Q: What is the target, and where does the nanobody sit?

A: It is a YdhG-like domain-containing protein from Pelagimonas. The modelled site spans a helical stretch near the start of the chain and neighbouring strands.

Q: Here is the target sequence: MDAQITAELDAAVVELLLEICPEVRFVPKYGGKLFEAVAGDASSQFGGYFFYKNHMNIEFTKGVNLADPTGILHGAGKLRRHIKITSMQELQTAAVRELIGQAADRA

And the starting nanobody: EVQLQASGGGLVQAGGSLRLSCAASRSDGINILDGWYRQAPGKQRELVASINIFGFIIYPDSVKGRFAISRDNAENTVYLQMNSLKPEDTAVYYCNTVFGRRGQFWGQGTQVTVSS

This is the structural model for those sequences.
Amino acid sequence: MDAQITAELDAAVVELLLEICPEVRFVPKYGGKLFEAVAGDASSQFGGYFFYKNHMNIEFTKGVNLADPTGILHGAGKLRRHIKITSMQELQTAAVRELIGQAADRA
Amino acid sequence: EVQLQASGGGLVQAGGSLRLSCAASRSDGINILDGWYRQAPGKQRELVASINIFGFIIYPDSVKGRFAISRDNAENTVYLQMNSLKPEDTAVYYCNTVFGRRGQFWGQGTQVTVSS
Repeated sequence: MDAQITAELDAAVVELLLEICPEVRFVPKYGGKLFEAVAGDASSQFGGYFFYKNHMNIEFTKGVNLADPTGILHGAGKLRRHIKITSMQELQTAAVRELIGQAADRA
Repeated sequence: EVQLQASGGGLVQAGGSLRLSCAASRSDGINILDGWYRQAPGKQRELVASINIFGFIIYPDSVKGRFAISRDNAENTVYLQMNSLKPEDTAVYYCNTVFGRRGQFWGQGTQVTVSS
């Protein structure tokens, strides 16, 4: 993914997470950054974001438990689900914000 | 009001080094991202380095290994160390800061000219 687009998406994810979960920390792991709701508590990690060649994923550790009325969650795992994001427009939707809010509330 | 002041540009021989700095005034906003961009004549402005509030850094391939961004939070200053400079690095360099809720702010550009 282009470095400028990556930097813009990174900044937007950071801003969105801080707005929803002001105490959030970001932990580099698995080639991405994990959302940690309680600083220093790995059990409070509820998701993360990961950059790939052509997109970014926002992953939810227990995404199966989230209400997804617009059907934007992907994944076939037992608990984990993700959203695929290719643009700022996709990131800055009510559906994405709602899923992050649900995940942070359950963390 | 956020005020950004970029400095450190100049004329340098190929293979040389320059260090740019960008000082920001105090703000009550949260500093989400600091970045350096450049624009050569007839080209679009492009990112050359960014560092976010948690210290995560991004470089495009064109400068990776040659440029290094750093930040001094106590002085609200962001630096760009440019090493192994090439004529194609010739451009006006701009600093940019994204503050949450307040949007992004740009400094005045500083000219960097790399002669062969």

How should I read the results?

A: All structures and binding outcomes here are computed, not measured. Numbering runs sequentially along each chain, without an antibody scheme. Each mutant is compared with the working design, the best so far.

Q: Phe54 in CDR2 rests against target Val14 and Phe26. Is F54Y bad news for binding?

A: Yes, predicted binding suffers. The mutant cannot be placed reliably, so contacts offer no explanation, though a hydroxyl may suit this greasy patch poorly.

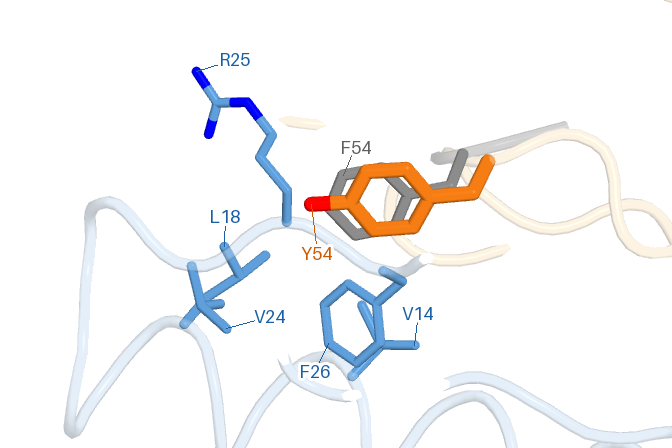
F54Y near target Val14 and Phe26, with the old side chain gray, the new one orange and target residues blue. Dashes in these pictures mark polar contacts in a single prediction; the text goes by what most predictions agree on, which may be fewer bonds.

Q: Gly100 in CDR3 only grazes target Glu15. If G100R were made, would binding suffer?

A: No, predicted binding would improve greatly, and G100R joins the working design. Arginine lies against target Leu18 and hydrogen-bonds to its backbone, plausibly adding an anchor.

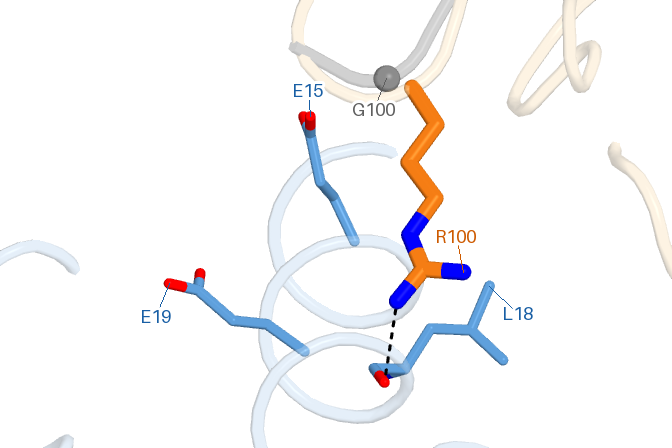
G100R beside target Glu15, Leu18 and Glu19.

Q: If we make R100T, replacing that arginine on target Leu18, do we lose affinity?

A: Yes, predicted affinity falls sharply. Threonine contacts target Glu15, as does nanobody Ile32, but seems too short to reach Leu18. Arg100 stays.

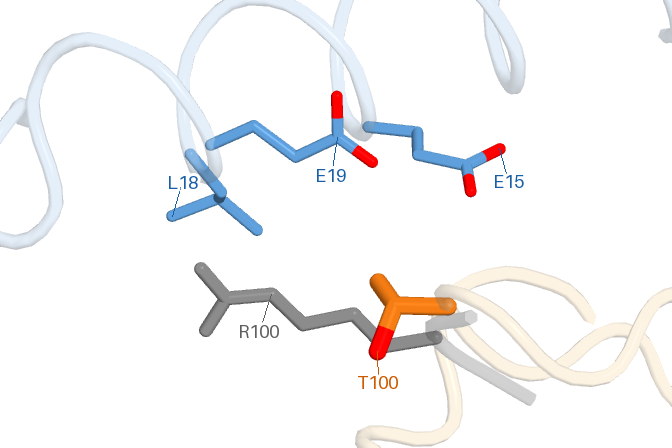
R100T beside target Glu15, Leu18 and Glu19.

Q: Asn52 in CDR2 hydrogen-bonds to target Asp10. Say whether N52K hurts or helps.

A: It hurts predicted binding badly, and no reliable pose emerges. Lysine's charge complements aspartate, but its length may not fit here.

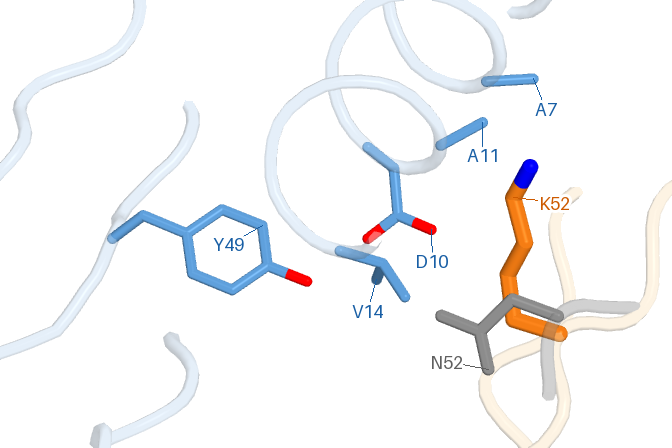
N52K overlaid on the earlier pose, near target Asp10, Val14 and Tyr49.

Q: Leu33 in CDR1 touches target Ala11, and nanobody Arg100 holds target Leu18. L33P with R100L: good idea or bad?

A: Neither, really. Predicted binding holds steady, and the pair is not kept. Pro33 has no stable contact, while Leu100 nestles among target Ala12, Glu15, Leu16, Leu91 and Gln92, with backbone hydrogen bonds to Glu15 and Gln92. Gains there may offset losses elsewhere.

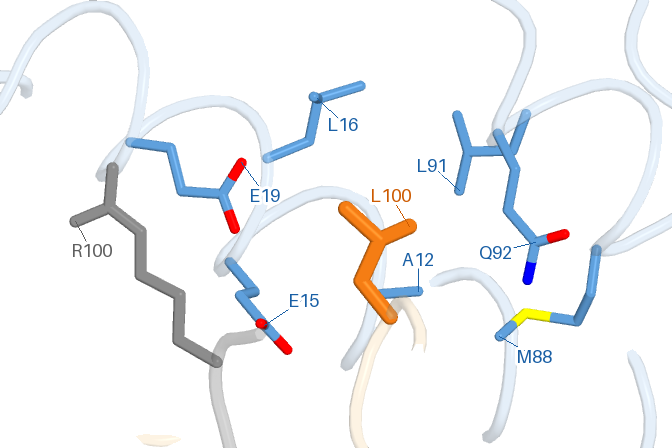
R100L near target Glu15, Leu16, Leu91 and Gln92, with the old binder overlaid on the new pose.

Q: Nanobody Leu33 meets target Ala11, and nanobody Phe54 meets target Val14, Arg25 and Phe26. With L33Q and F54W, would the binder hold more firmly?

A: Yes, more firmly in the prediction, and both carry forward. Gln33 keeps the Ala11 contact and hydrogen-bonds to the backbone of target Ala7. Trp54 keeps Arg25 and Phe26 but loses Val14. The new bond may help, though this mutant alone cannot separate the mutations.

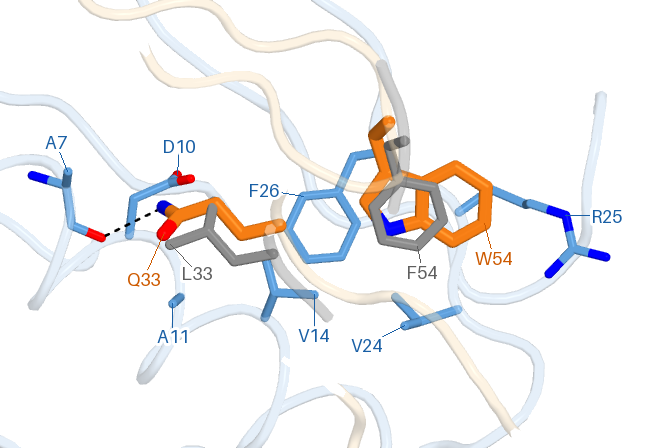
L33Q and F54W with target Ala7, Ala11, Val14, Arg25 and Phe26.

Q: Ile32 in CDR1 contacts target Ala11, Val14 and Glu15. Is I32V bad news?

A: No, the prediction is neutral, and Ile32 stays. Valine still covers Ala11 and Val14, which suggests that the Glu15 contact is dispensable.

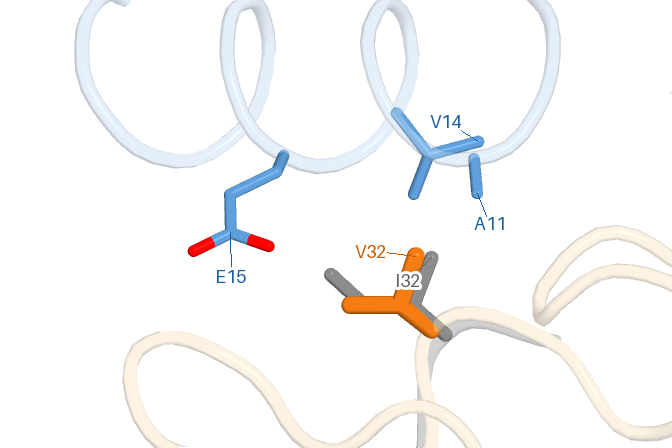
I32V beside target Ala11, Val14 and Glu15.

Q: Arg101 in CDR3 hydrogen-bonds through its backbone to target Glu15. If R101K were made, would binding suffer?

A: No, it is expected to hold steady. Lysine preserves both the backbone bond and the positive charge, probably why little changes. Arg101 remains.

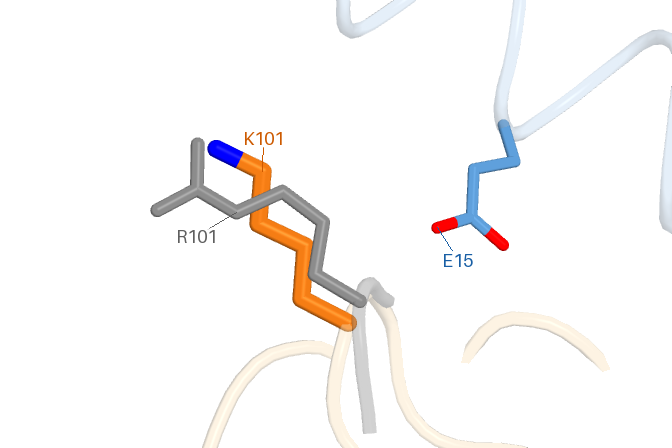
R101K beside target Glu15.

Q: Nanobody Asn52 now hydrogen-bonds to target Asp10 and Tyr49 and touches Val14, while nanobody Trp54 lies on target Arg25 and Phe26. If we make N52T and W54F, do we lose affinity?

A: Yes, predicted affinity drops steeply, and the pair is set aside. Phe54 regains target Val14, but Thr52 scarcely reaches target Asp10. The lost hydrogen bonds are the likelier cause.

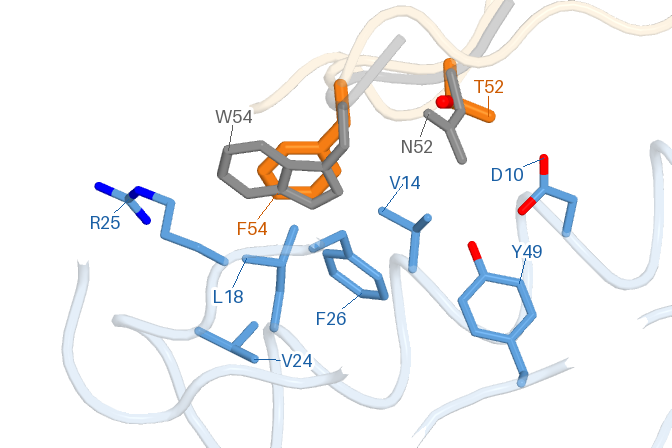
N52T and W54F with target Asp10, Val14, Phe26 and Tyr49.

Q: Say whether W54F alone, replacing the tryptophan on target Arg25 and Phe26, hurts or helps.

A: It helps predicted binding and is kept. Phenylalanine adds target Val14 to those contacts, apparently fitting better. This points to N52T for the previous loss, and to L33Q for the earlier gain.

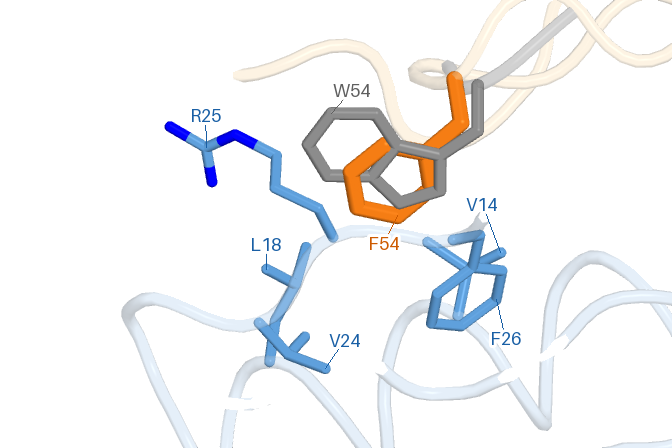
W54F beside target Val14, Arg25 and Phe26.

Q: Tyr59 in CDR2 just brushes target Ala3, and nanobody Arg100 bonds to target Leu18. Y59R with R100A: good idea or bad?

A: Neither. Computed binding is about the same, so the working design stands. Arg59 skims target Ala3, Ala100 skims target Glu15, and nanobody Ile32 gains contact with Glu15. These contacts do not explain why losing Arg100 is tolerated here.

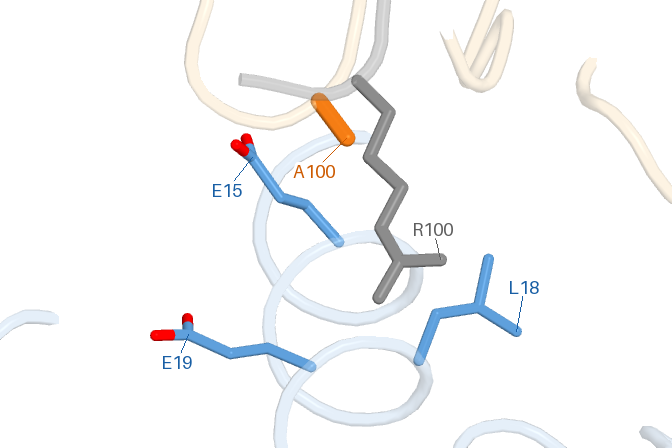
R100A beside target Glu15, Leu18 and Glu19.

Q: Nanobody Asn52 bonds to target Asp10 and leans on Val14. With N52Y, would the binder hold more firmly?

A: No, far less firmly by prediction, with no trustworthy pose. The ring is probably too bulky for a spot that suits a small amide.

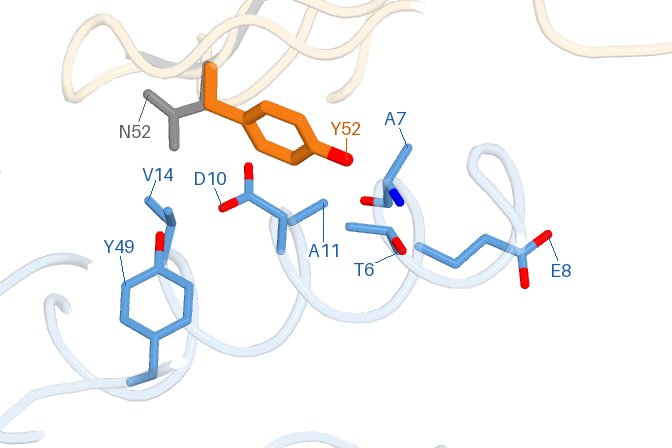
N52Y overlaid on the earlier pose, near target Asp10, Val14 and Tyr49.

Q: Nanobody Phe54 again covers target Val14, Arg25 and Phe26. Is F54V bad news?

A: Yes, predicted binding suffers heavily. Valine touches target Phe26 and Lys33 but misses Val14 and Arg25, and nanobody Asn52 and Phe56 also lose contacts. It seems too small to fill the patch.

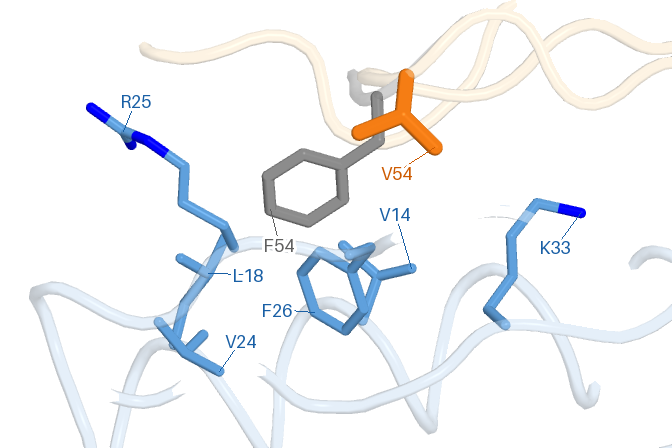
F54V with target Val14, Arg25, Phe26 and Lys33.

Q: Nanobody Ile32 now sits on target Ala11 and Val14. If I32L were made, would binding suffer?

A: Yes, modelled binding would suffer. Leucine trades both contacts for target Glu15, and nanobody Asn52 loses target Val14. Branching near the backbone, which isoleucine and valine share, may fit this helix better.

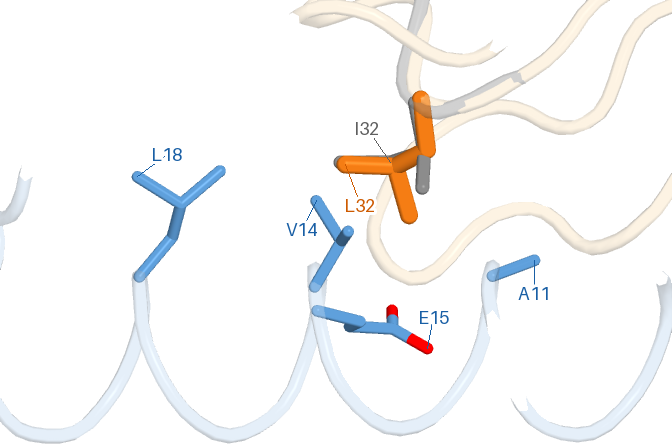
I32L beside target Ala11, Val14 and Glu15.

Q: Nanobody Gln33 bonds to target Ala7 and touches Ala11, while nanobody Arg101 bonds to target Glu15. If we make Q33W and R101H, do we lose affinity?

A: Yes, predicted affinity falls a long way. Trp33 retains only target Ala11, and His101 makes no lasting contact. Both positions lose their hydrogen bonds, so either could be responsible.

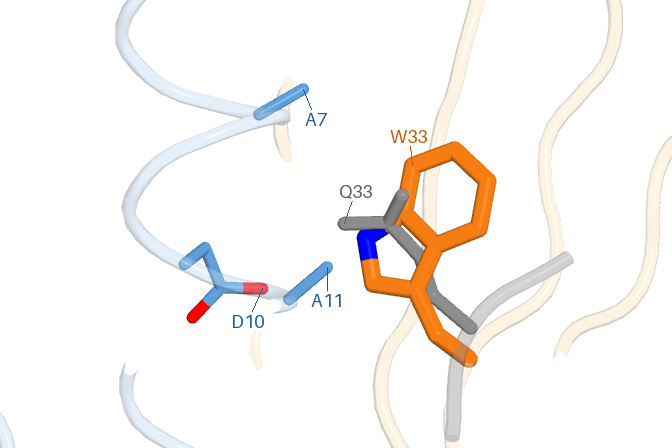
Q33W beside target Ala7, Asp10 and Ala11.

Q: Phe56 in CDR2 contacts target Phe26, Pro28 and Lys33, while nanobody Tyr59 hardly meets target Ala3. Say whether F56M with Y59A hurts or helps.

A: The pair helps predicted binding and is kept. Met56 settles among target Asp10, Gly32, Lys33, Tyr49 and Phe51, while Ala59 stays peripheral. Hydrogen bonds appear from nanobody Gln33, Asn52 and the Phe54 backbone to target Asp10, Tyr49 and Lys33, respectively. Flexible methionine may let the loop seat better, but neither mutation is tested alone.

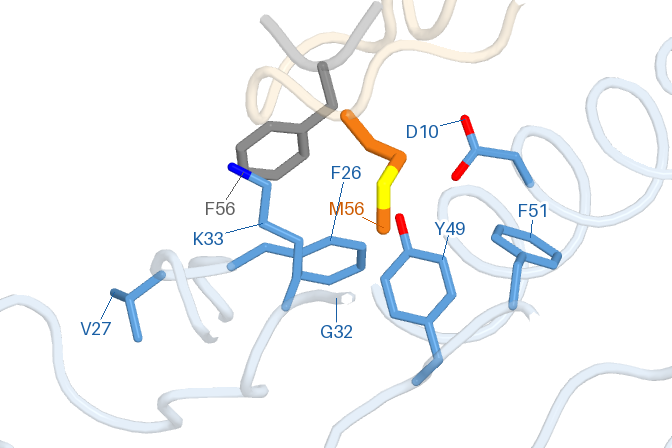
F56M among target Asp10, Gly32, Lys33, Tyr49 and Phe51.

Q: Which design is best overall?

A: The one carrying L33Q, F56M, Y59A and G100R. It is predicted to bind far better than the start, with a confidently modelled interface.

Its sequence is: EVQLQASGGGLVQAGGSLRLSCAASRSDGINIQDGWYRQAPGKQRELVASINIFGMIIAPDSVKGRFAISRDNAENTVYLQMNSLKPEDTAVYYCNTVFRRRGQFWGQGTQVTVSS

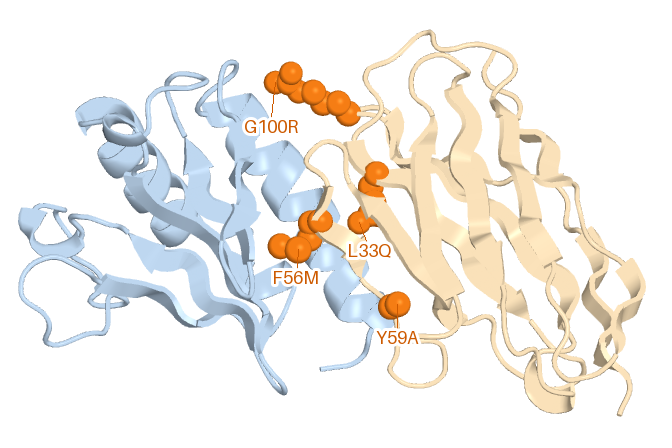
The final complex, with the target pale blue, the binder pale orange and side chains that differ from the start as orange spheres.

Q: What does this target want from a binder?

A: The predictions favor amides at nanobody positions 33 and 52: glutamine bonding to target Ala7 and Asp10, and asparagine to target Asp10 and Tyr49. Around them, they favor isoleucine or valine at 32 against target Ala11 and Val14, and phenylalanine at 54 across target Val14, Arg25 and Phe26. Methionine at 56 does well when paired with alanine at 59.

In CDR3, they favor arginine at 100 reaching target Leu18, though leucine and alanine hold level alongside other mutations. Arginine or lysine at 101 keeps the backbone bond to target Glu15.

They disfavor lysine, tyrosine or threonine at 52, a smaller, larger or more polar side chain at 54, leucine at 32, threonine at 100, and Q33W combined with R101H.